Side-chain replacements in an antibody Fv against a bacterial immunity protein

The target is immunity protein 7 of a polymorphic toxin system from Oryzihumus leptocrescens: MPAGGHPDPTAYRAVEGRLRAATDRGAVLDDPSDTELLGLLEDIDAGEGSCLIVERLDDRSGQTYVQVLRTEADPGWEVEHRAGSPERHFHTVVGDIESAHHLVAGWALDRPDWLGSVPWTRVEFNP

The starting Fv, with its heavy-chain and light-chain variable domains: VH: EVKLVESGPELKKPGETVKISCKASGFYFLITFINWVKQAPGKGLKWMGWIRAGTGVTTYADDFKGRFAFSLETSASTAYLQINNLKNEDTATYFCARALMIQRALDYWGQGTTLTVSS VL: DIVMTQAPATLSVTPGDRVSLSCRASQSVGNALYWYQQKSHESPRLLLKYISKLQSGIPSRFSGSGSGSDFTLTINSVEPEDVGMYYCQNISETTMTFGGGTKLEIK

The site is a surface of target strands and their neighbouring loops. The starting heavy chain covers a largely nonpolar stretch that includes Ala22, Val28, Cys51, Ile53 and Tyr65, and pairs arginines with Glu55 and Glu80. The light chain meets Glu80, Arg82, Pro86 and the target's C-terminal tail at Asn126.

Binder residues are labelled heavy-chain or light-chain, and the residues they contact belong to the target. Numbering is sequential along each chain and follows no antibody scheme. All structures and binding effects here are computed predictions and should not be taken as experimental results.

Trial 1. Heavy-chain Tyr28Ile/Met101Ser is made in the starting design, which serves as the current lead. The CDR-H1 tyrosine lies against Ala22, Gly26 and Val28, while the CDR-H3 methionine only grazes Gln67. The variant ranks lower and is dropped. It cannot be placed reliably on the target, so its contacts are unknown. Lost packing surface is a plausible cause, but neither replacement can be singled out.

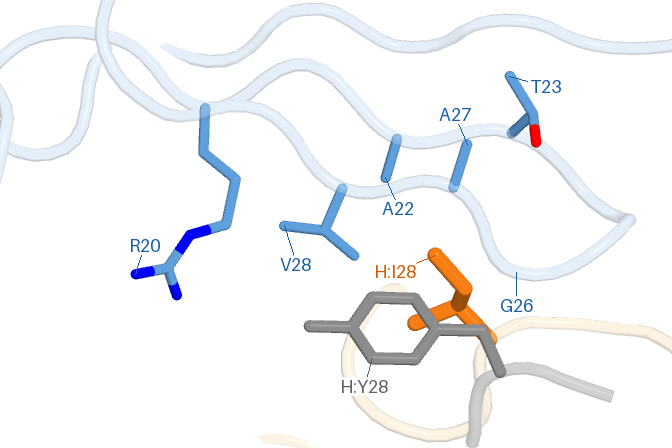
Heavy-chain Tyr28Ile near target Ala22, Gly26 and Val28, with the old side chain gray, the new one orange and target residues blue. Dashes in these pictures mark polar contacts in a single prediction; the text goes by what most predictions agree on, which may be fewer bonds.

Trial 2. Heavy-chain Leu100Val shortens a CDR-H3 side chain that rests on Cys51. Predicted affinity falls, and the starting design remains the current lead. Again the binding arrangement is too uncertain to interpret. Valine is still hydrophobic, but it branches closer to the backbone and may lack the reach this position needs.

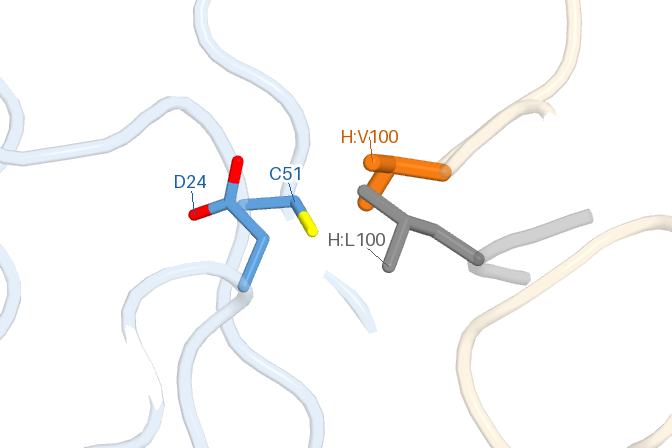
Heavy-chain Leu100Val with target Asp24 and Cys51.

Trial 3. Light-chain Lys53Leu replaces a CDR-L2 lysine that makes only glancing contact with Glu78. The replacement is predicted to stabilize the complex, and this design becomes the current lead. Leucine settles against Glu78. Lysine might look the natural partner for a glutamate, but it forms no steady salt bridge here, and leucine probably offers closer packing without the cost of partly burying a charge.

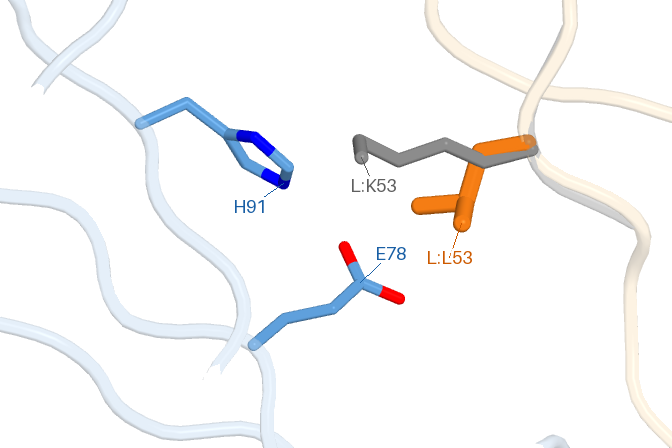
Light-chain Lys53Leu beside target Glu78 and His91, with the old binder laid onto the new pose.

Trial 4. Heavy-chain Phe33Tyr comes together with light-chain Glu93Thr. The CDR-H1 phenylalanine has no persistent target contact. The CDR-L3 glutamate forms a salt bridge with Arg82, touches Pro86 and shares a backbone hydrogen bond with Asn126. The pair gives a predicted gain, and both replacements are carried forward. Threonine gives up the salt bridge but keeps the backbone bond and fits against Pro86, Phe125 and Pro127, while the tyrosine makes no lasting contact. Elsewhere, heavy-chain Met101 gains Tyr65 and heavy-chain Gln103 gains Pro86, whereas heavy-chain Ile102 leaves Tyr65 and light-chain Ile2 and Ser92 leave Asn126. A compact side chain may suit the rings around light-chain position 93, although an indirect contribution from the tyrosine cannot be excluded.

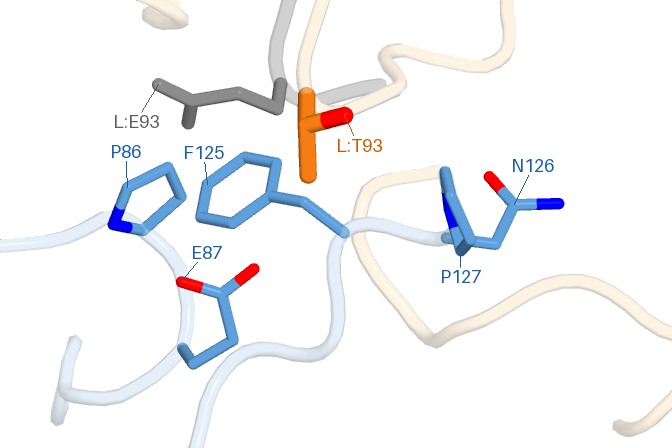
Light-chain Glu93Thr among target Pro86, Phe125, Asn126 and Pro127, with the old binder laid onto the new pose.

Trial 5. Heavy-chain Leu100Gln puts a polar amide where leucine meets Cys51. The design ranks far lower than the current lead. Glutamine still reaches Cys51, and light-chain Ser92 even regains Asn126, so the pattern of contacts does not explain the drop. The likely problem is chemical: an amide must shed water to sit here, and it finds no hydrogen bond to the target in return.

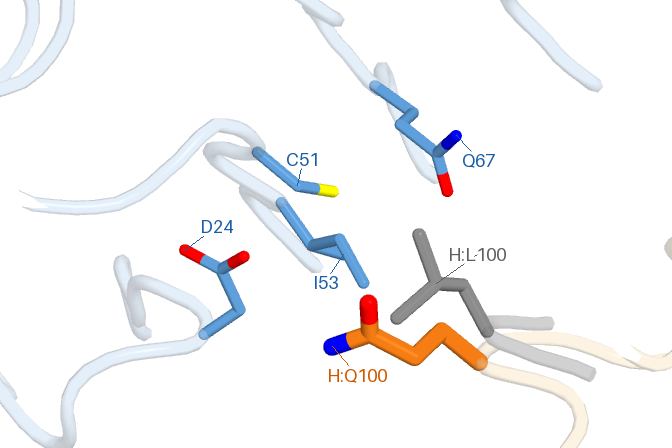
Heavy-chain Leu100Gln with target Cys51, Ile53 and Gln67.

Trial 6. Light-chain Thr93Gly removes the side chain lying against Pro86, Phe125 and Pro127, at a residue whose backbone bonds to Asn126. The predicted loss is large, and threonine stays. Glycine loses all of that packing, and its backbone hydrogen bond shifts to Phe125. The missing surface probably matters, and added flexibility may also make CDR-L3 harder to hold against the tail.

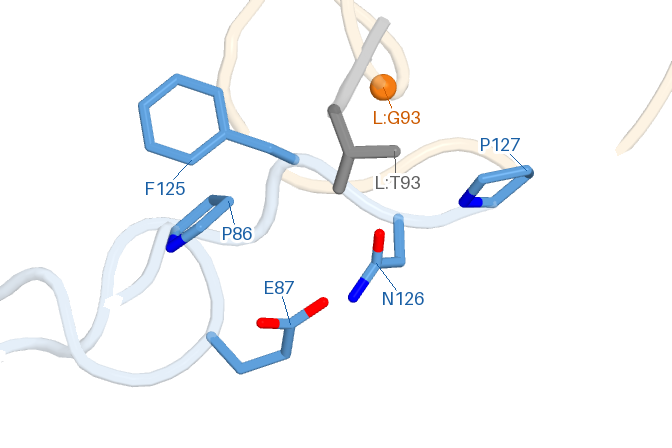
Light-chain Thr93Gly with target Pro86, Phe125, Asn126 and Pro127.

Trial 7. Light-chain Asn90Ala trims a CDR-L3 residue that has no consistent target contact in the current lead. It is predicted to destabilize the complex and is not kept. Alanine does not engage the target either, so the contacts offer no explanation. The asparagine may help to shape the loop.

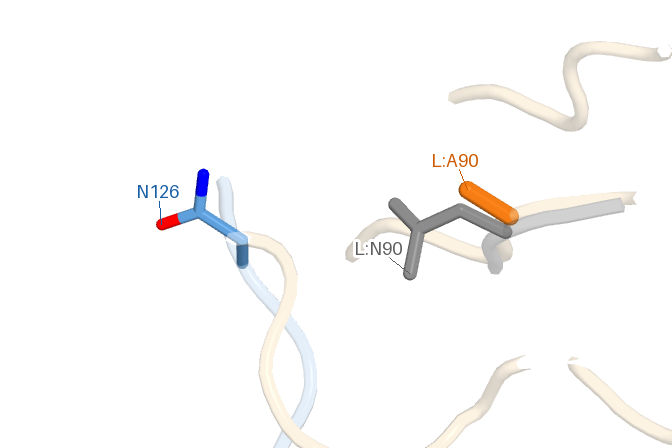
Light-chain Asn90Ala near target Asn126.

Trial 8. Heavy-chain Arg104Ser takes away a CDR-H3 arginine that hydrogen-bonds to Gln67 and forms a salt bridge with Glu80. Predicted affinity rises, and the serine variant becomes the current lead. Serine makes no sustained contact, so no new interaction accounts for the gain. Perhaps desolvating and ordering the long arginine costs more than its polar bonds repay.

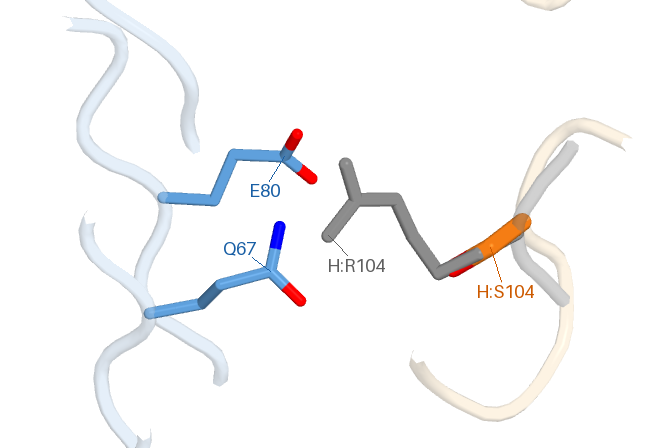
Heavy-chain Arg104Ser with target Gln67 and Glu80.

Trial 9. Heavy-chain Gly54Ala adds a methyl group at a CDR-H2 position that stands clear of the target. The variant ranks higher and takes over as the current lead. Alanine is also out of contact, which points to an indirect effect. It permits fewer backbone conformations than glycine and may steady the loop that carries heavy-chain Arg52.

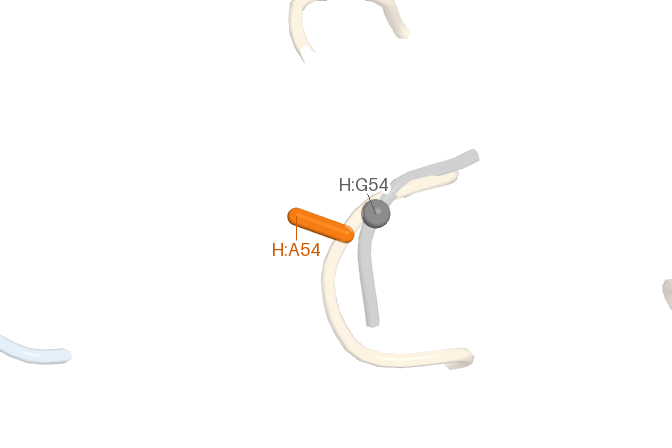
Heavy-chain Gly54Ala, with no target residue close enough to be drawn.

Trial 10. Heavy-chain Arg52Trp replaces that arginine, which forms a salt bridge with Glu55 and a hydrogen bond to the backbone of Arg60. Predicted affinity falls steeply, so arginine is retained. Tryptophan makes neither bond and lies against Ser61 and Gly62 instead. Across the interface, light-chain Val29, Asn90 and Ser92 lose the contacts with Asn126 that they have by now acquired in the current lead. A bulky neutral ring seems poorly suited to the space beside Glu55 and may shift the seating of the whole Fv.

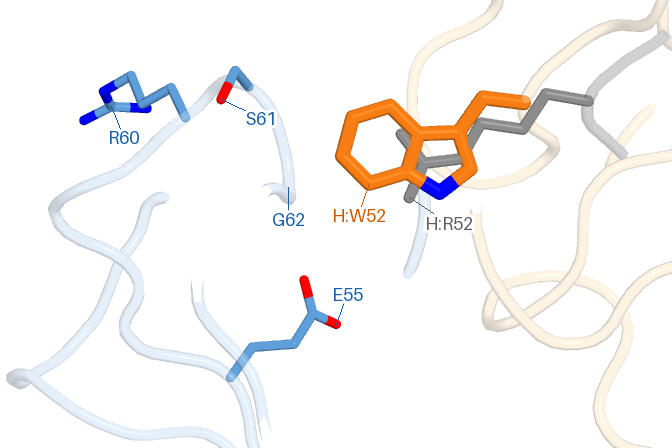
Heavy-chain Arg52Trp with target Glu55, Arg60, Ser61 and Gly62.

Trial 11. Heavy-chain Met101Gln is combined with light-chain Leu53Lys. The methionine sits against Ile53 and Tyr65, and the leucine against Glu78 and Val93. The result is a large predicted loss, and neither replacement is kept. Glutamine holds on to Tyr65 and hydrogen-bonds to Gln67 but loses Ile53. Lysine only brushes Glu78 and Val93, and light-chain Ser56 loses its hydrogen bond to the Glu72 backbone. Both changes trade hydrophobic packing for polarity. Trial 3 suggests that restoring lysine accounts for some of the loss, but the glutamine's share is unknown.

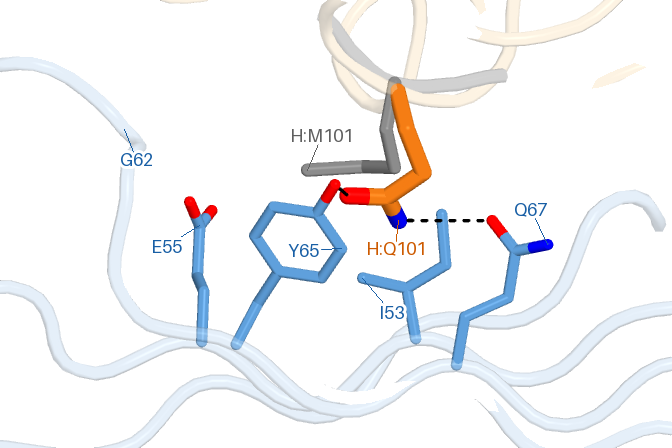
Heavy-chain Met101Gln with target Ile53, Tyr65 and Gln67.

Trial 12. Heavy-chain Leu100Arg puts a long, charged side chain in place of the leucine on Cys51. It is predicted to destabilize the complex severely, and the current lead stands. Locally the arginine looks well connected: it forms a salt bridge with Asp24, hydrogen-bonds to Ser50 and lies along Cys51 and Gln67. However, light-chain Val29 and Asn90 disengage from Asn126. Taken with the valine and glutamine results, this suggests a spot suited to a nonpolar group of leucine's size, where added polar bonds cannot make up for a poor fit.

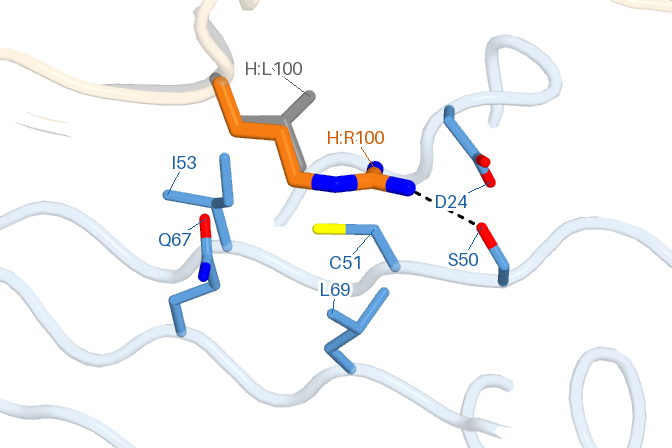
Heavy-chain Leu100Arg with target Asp24, Ser50, Cys51 and Gln67.

Trial 13. Heavy-chain Arg52Lys exchanges the arginine bonded to Glu55 and the Arg60 backbone for a shorter basic residue. The two designs rank about the same, and the current lead keeps arginine. Lysine makes only marginal contact with Glu55, so arginine's particular bonds appear dispensable. What distinguishes both from tryptophan is positive charge and a slender, flexible shape, and either property could be the one that counts.

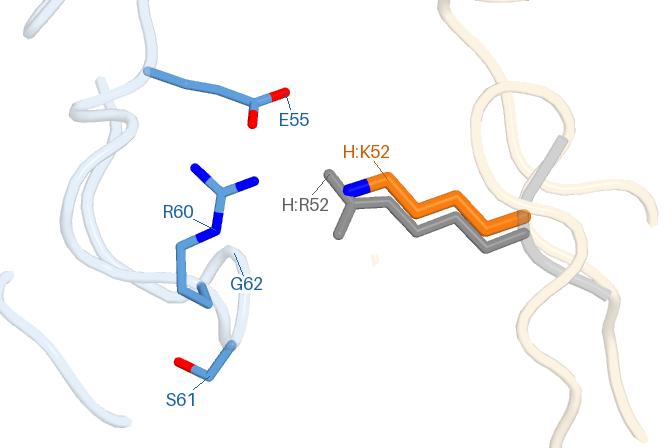
Heavy-chain Arg52Lys with target Glu55 and Arg60.

Trial 14. Light-chain Ser28Lys introduces a charge at a CDR-L1 position away from the target. Predicted affinity is essentially unchanged, and the replacement is not adopted. Lysine finds no partner on the target and probably points into solvent.

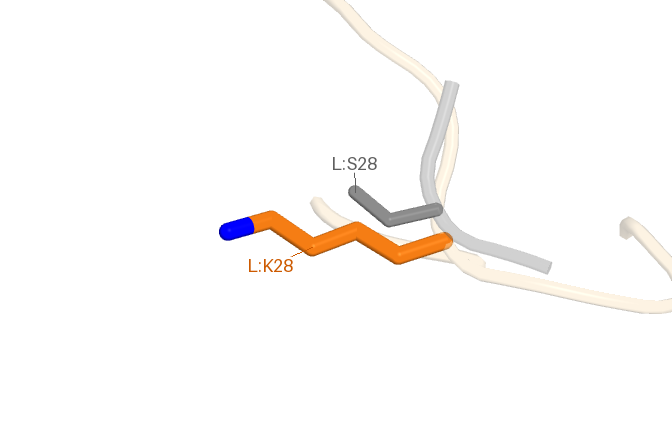
Light-chain Ser28Lys, with no target residue near enough to be shown.

Trial 15. Light-chain Ser28Thr adds a methyl branch to the same noncontacting serine. There is no clear predicted gain or loss, so serine remains. Threonine also stays off the target, consistent with a position that tolerates quite different side chains.

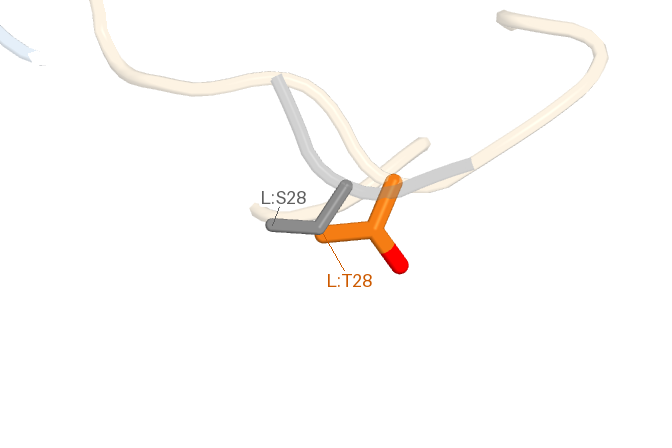
Light-chain Ser28Thr, with no target residue within drawing distance.

Trial 16. Heavy-chain Tyr28His changes the ring that now spreads over Ala22, Asp24, Gly26 and Val28, at a residue that also shares a backbone hydrogen bond with Asp24. The design ranks lower and is set aside. Histidine keeps the backbone bond, stays against Asp24 and Gly26, and adds a hydrogen bond to the Thr23 backbone. It no longer covers Ala22 or Val28, however, and heavy-chain Ile31 loses Ile53. Broad aromatic coverage seems to be worth more than the extra polar bond, a reading that also fits the isoleucine variant in trial 1.

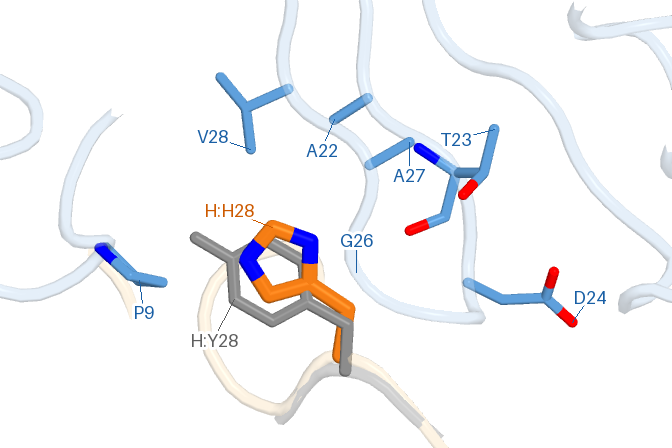
Heavy-chain Tyr28His with target Ala22, Thr23, Asp24, Gly26 and Val28.

Trial 17. Light-chain Ile91Thr puts a smaller, more polar branched residue where CDR-L3 meets Phe125. Predicted affinity falls sharply, and isoleucine is kept. Threonine still touches Phe125, so the difference is not a lost partner. More likely it covers the phenyl ring less well and brings a hydroxyl into nonpolar surroundings.

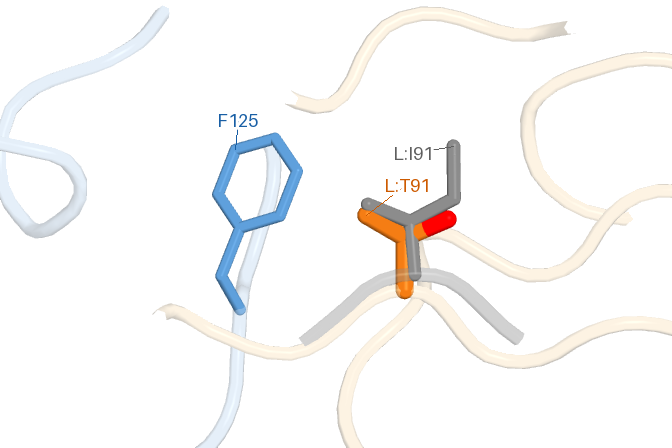
Light-chain Ile91Thr beside target Phe125.

The best design overall is the one established in trial 9, which ranks far higher than the start and has a confidently predicted interface. It carries heavy-chain Phe33Tyr/Gly54Ala/Arg104Ser and light-chain Lys53Leu/Glu93Thr.

Its sequence is: VH: EVKLVESGPELKKPGETVKISCKASGFYFLITYINWVKQAPGKGLKWMGWIRAATGVTTYADDFKGRFAFSLETSASTAYLQINNLKNEDTATYFCARALMIQSALDYWGQGTTLTVSS VL: DIVMTQAPATLSVTPGDRVSLSCRASQSVGNALYWYQQKSHESPRLLLKYISLLQSGIPSRFSGSGSGSDFTLTINSVEPEDVGMYYCQNISTTTMTFGGGTKLEIK

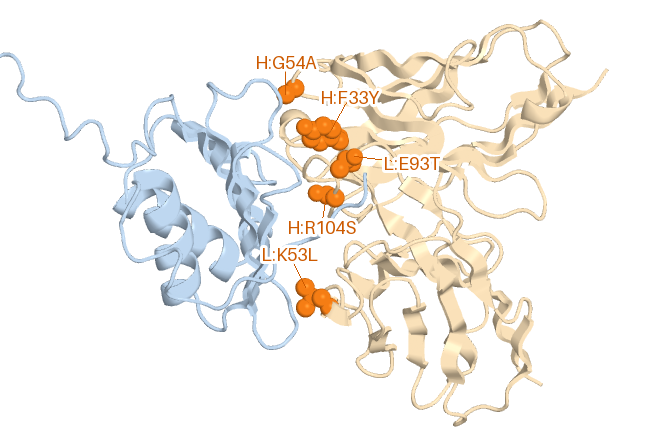
The whole final complex, with the target pale blue, the binder pale orange and the side chains that differ from the start as orange spheres.

For this target, the predictions favor well-fitted hydrophobic side chains across the strands and against the C-terminal tail. On the heavy chain, that means a broad aromatic ring at position 28 over target Ala22 and Val28, and leucine at 100 on Cys51. Methionine at 101 covers Ile53 and Tyr65, though it is never tested alone. Heavy-chain position 52 accepts either arginine or lysine near Glu55, while serine is preferred to arginine at 104 and alanine to glycine at 54.

On the light chain, the predictions favor isoleucine at 91 against target Phe125 and leucine at 53 against Glu78 and Val93. Threonine at 93 fits between Pro86 and Phe125 and bonds through its backbone to Asn126. It is strongly preferred to glycine, but its advantage over glutamate is seen only alongside heavy-chain Tyr33. Light-chain Asn90, which hydrogen-bonds to Asn126 in the final model, is worth keeping, whereas light-chain position 28 appears permissive. Light-chain Asn31, Lys49 and Tyr50 add untested polar contacts to the tail backbone, Glu78 and Glu80, respectively.

The predictions argue against shrinking the main hydrophobic side chains or making them polar, and against tryptophan at heavy-chain position 52. They also give little reason to pursue salt bridges for their own sake: the variant that gains one at heavy-chain position 100 ranks far lower, while the variant that gives one up at heavy-chain position 104 ranks higher.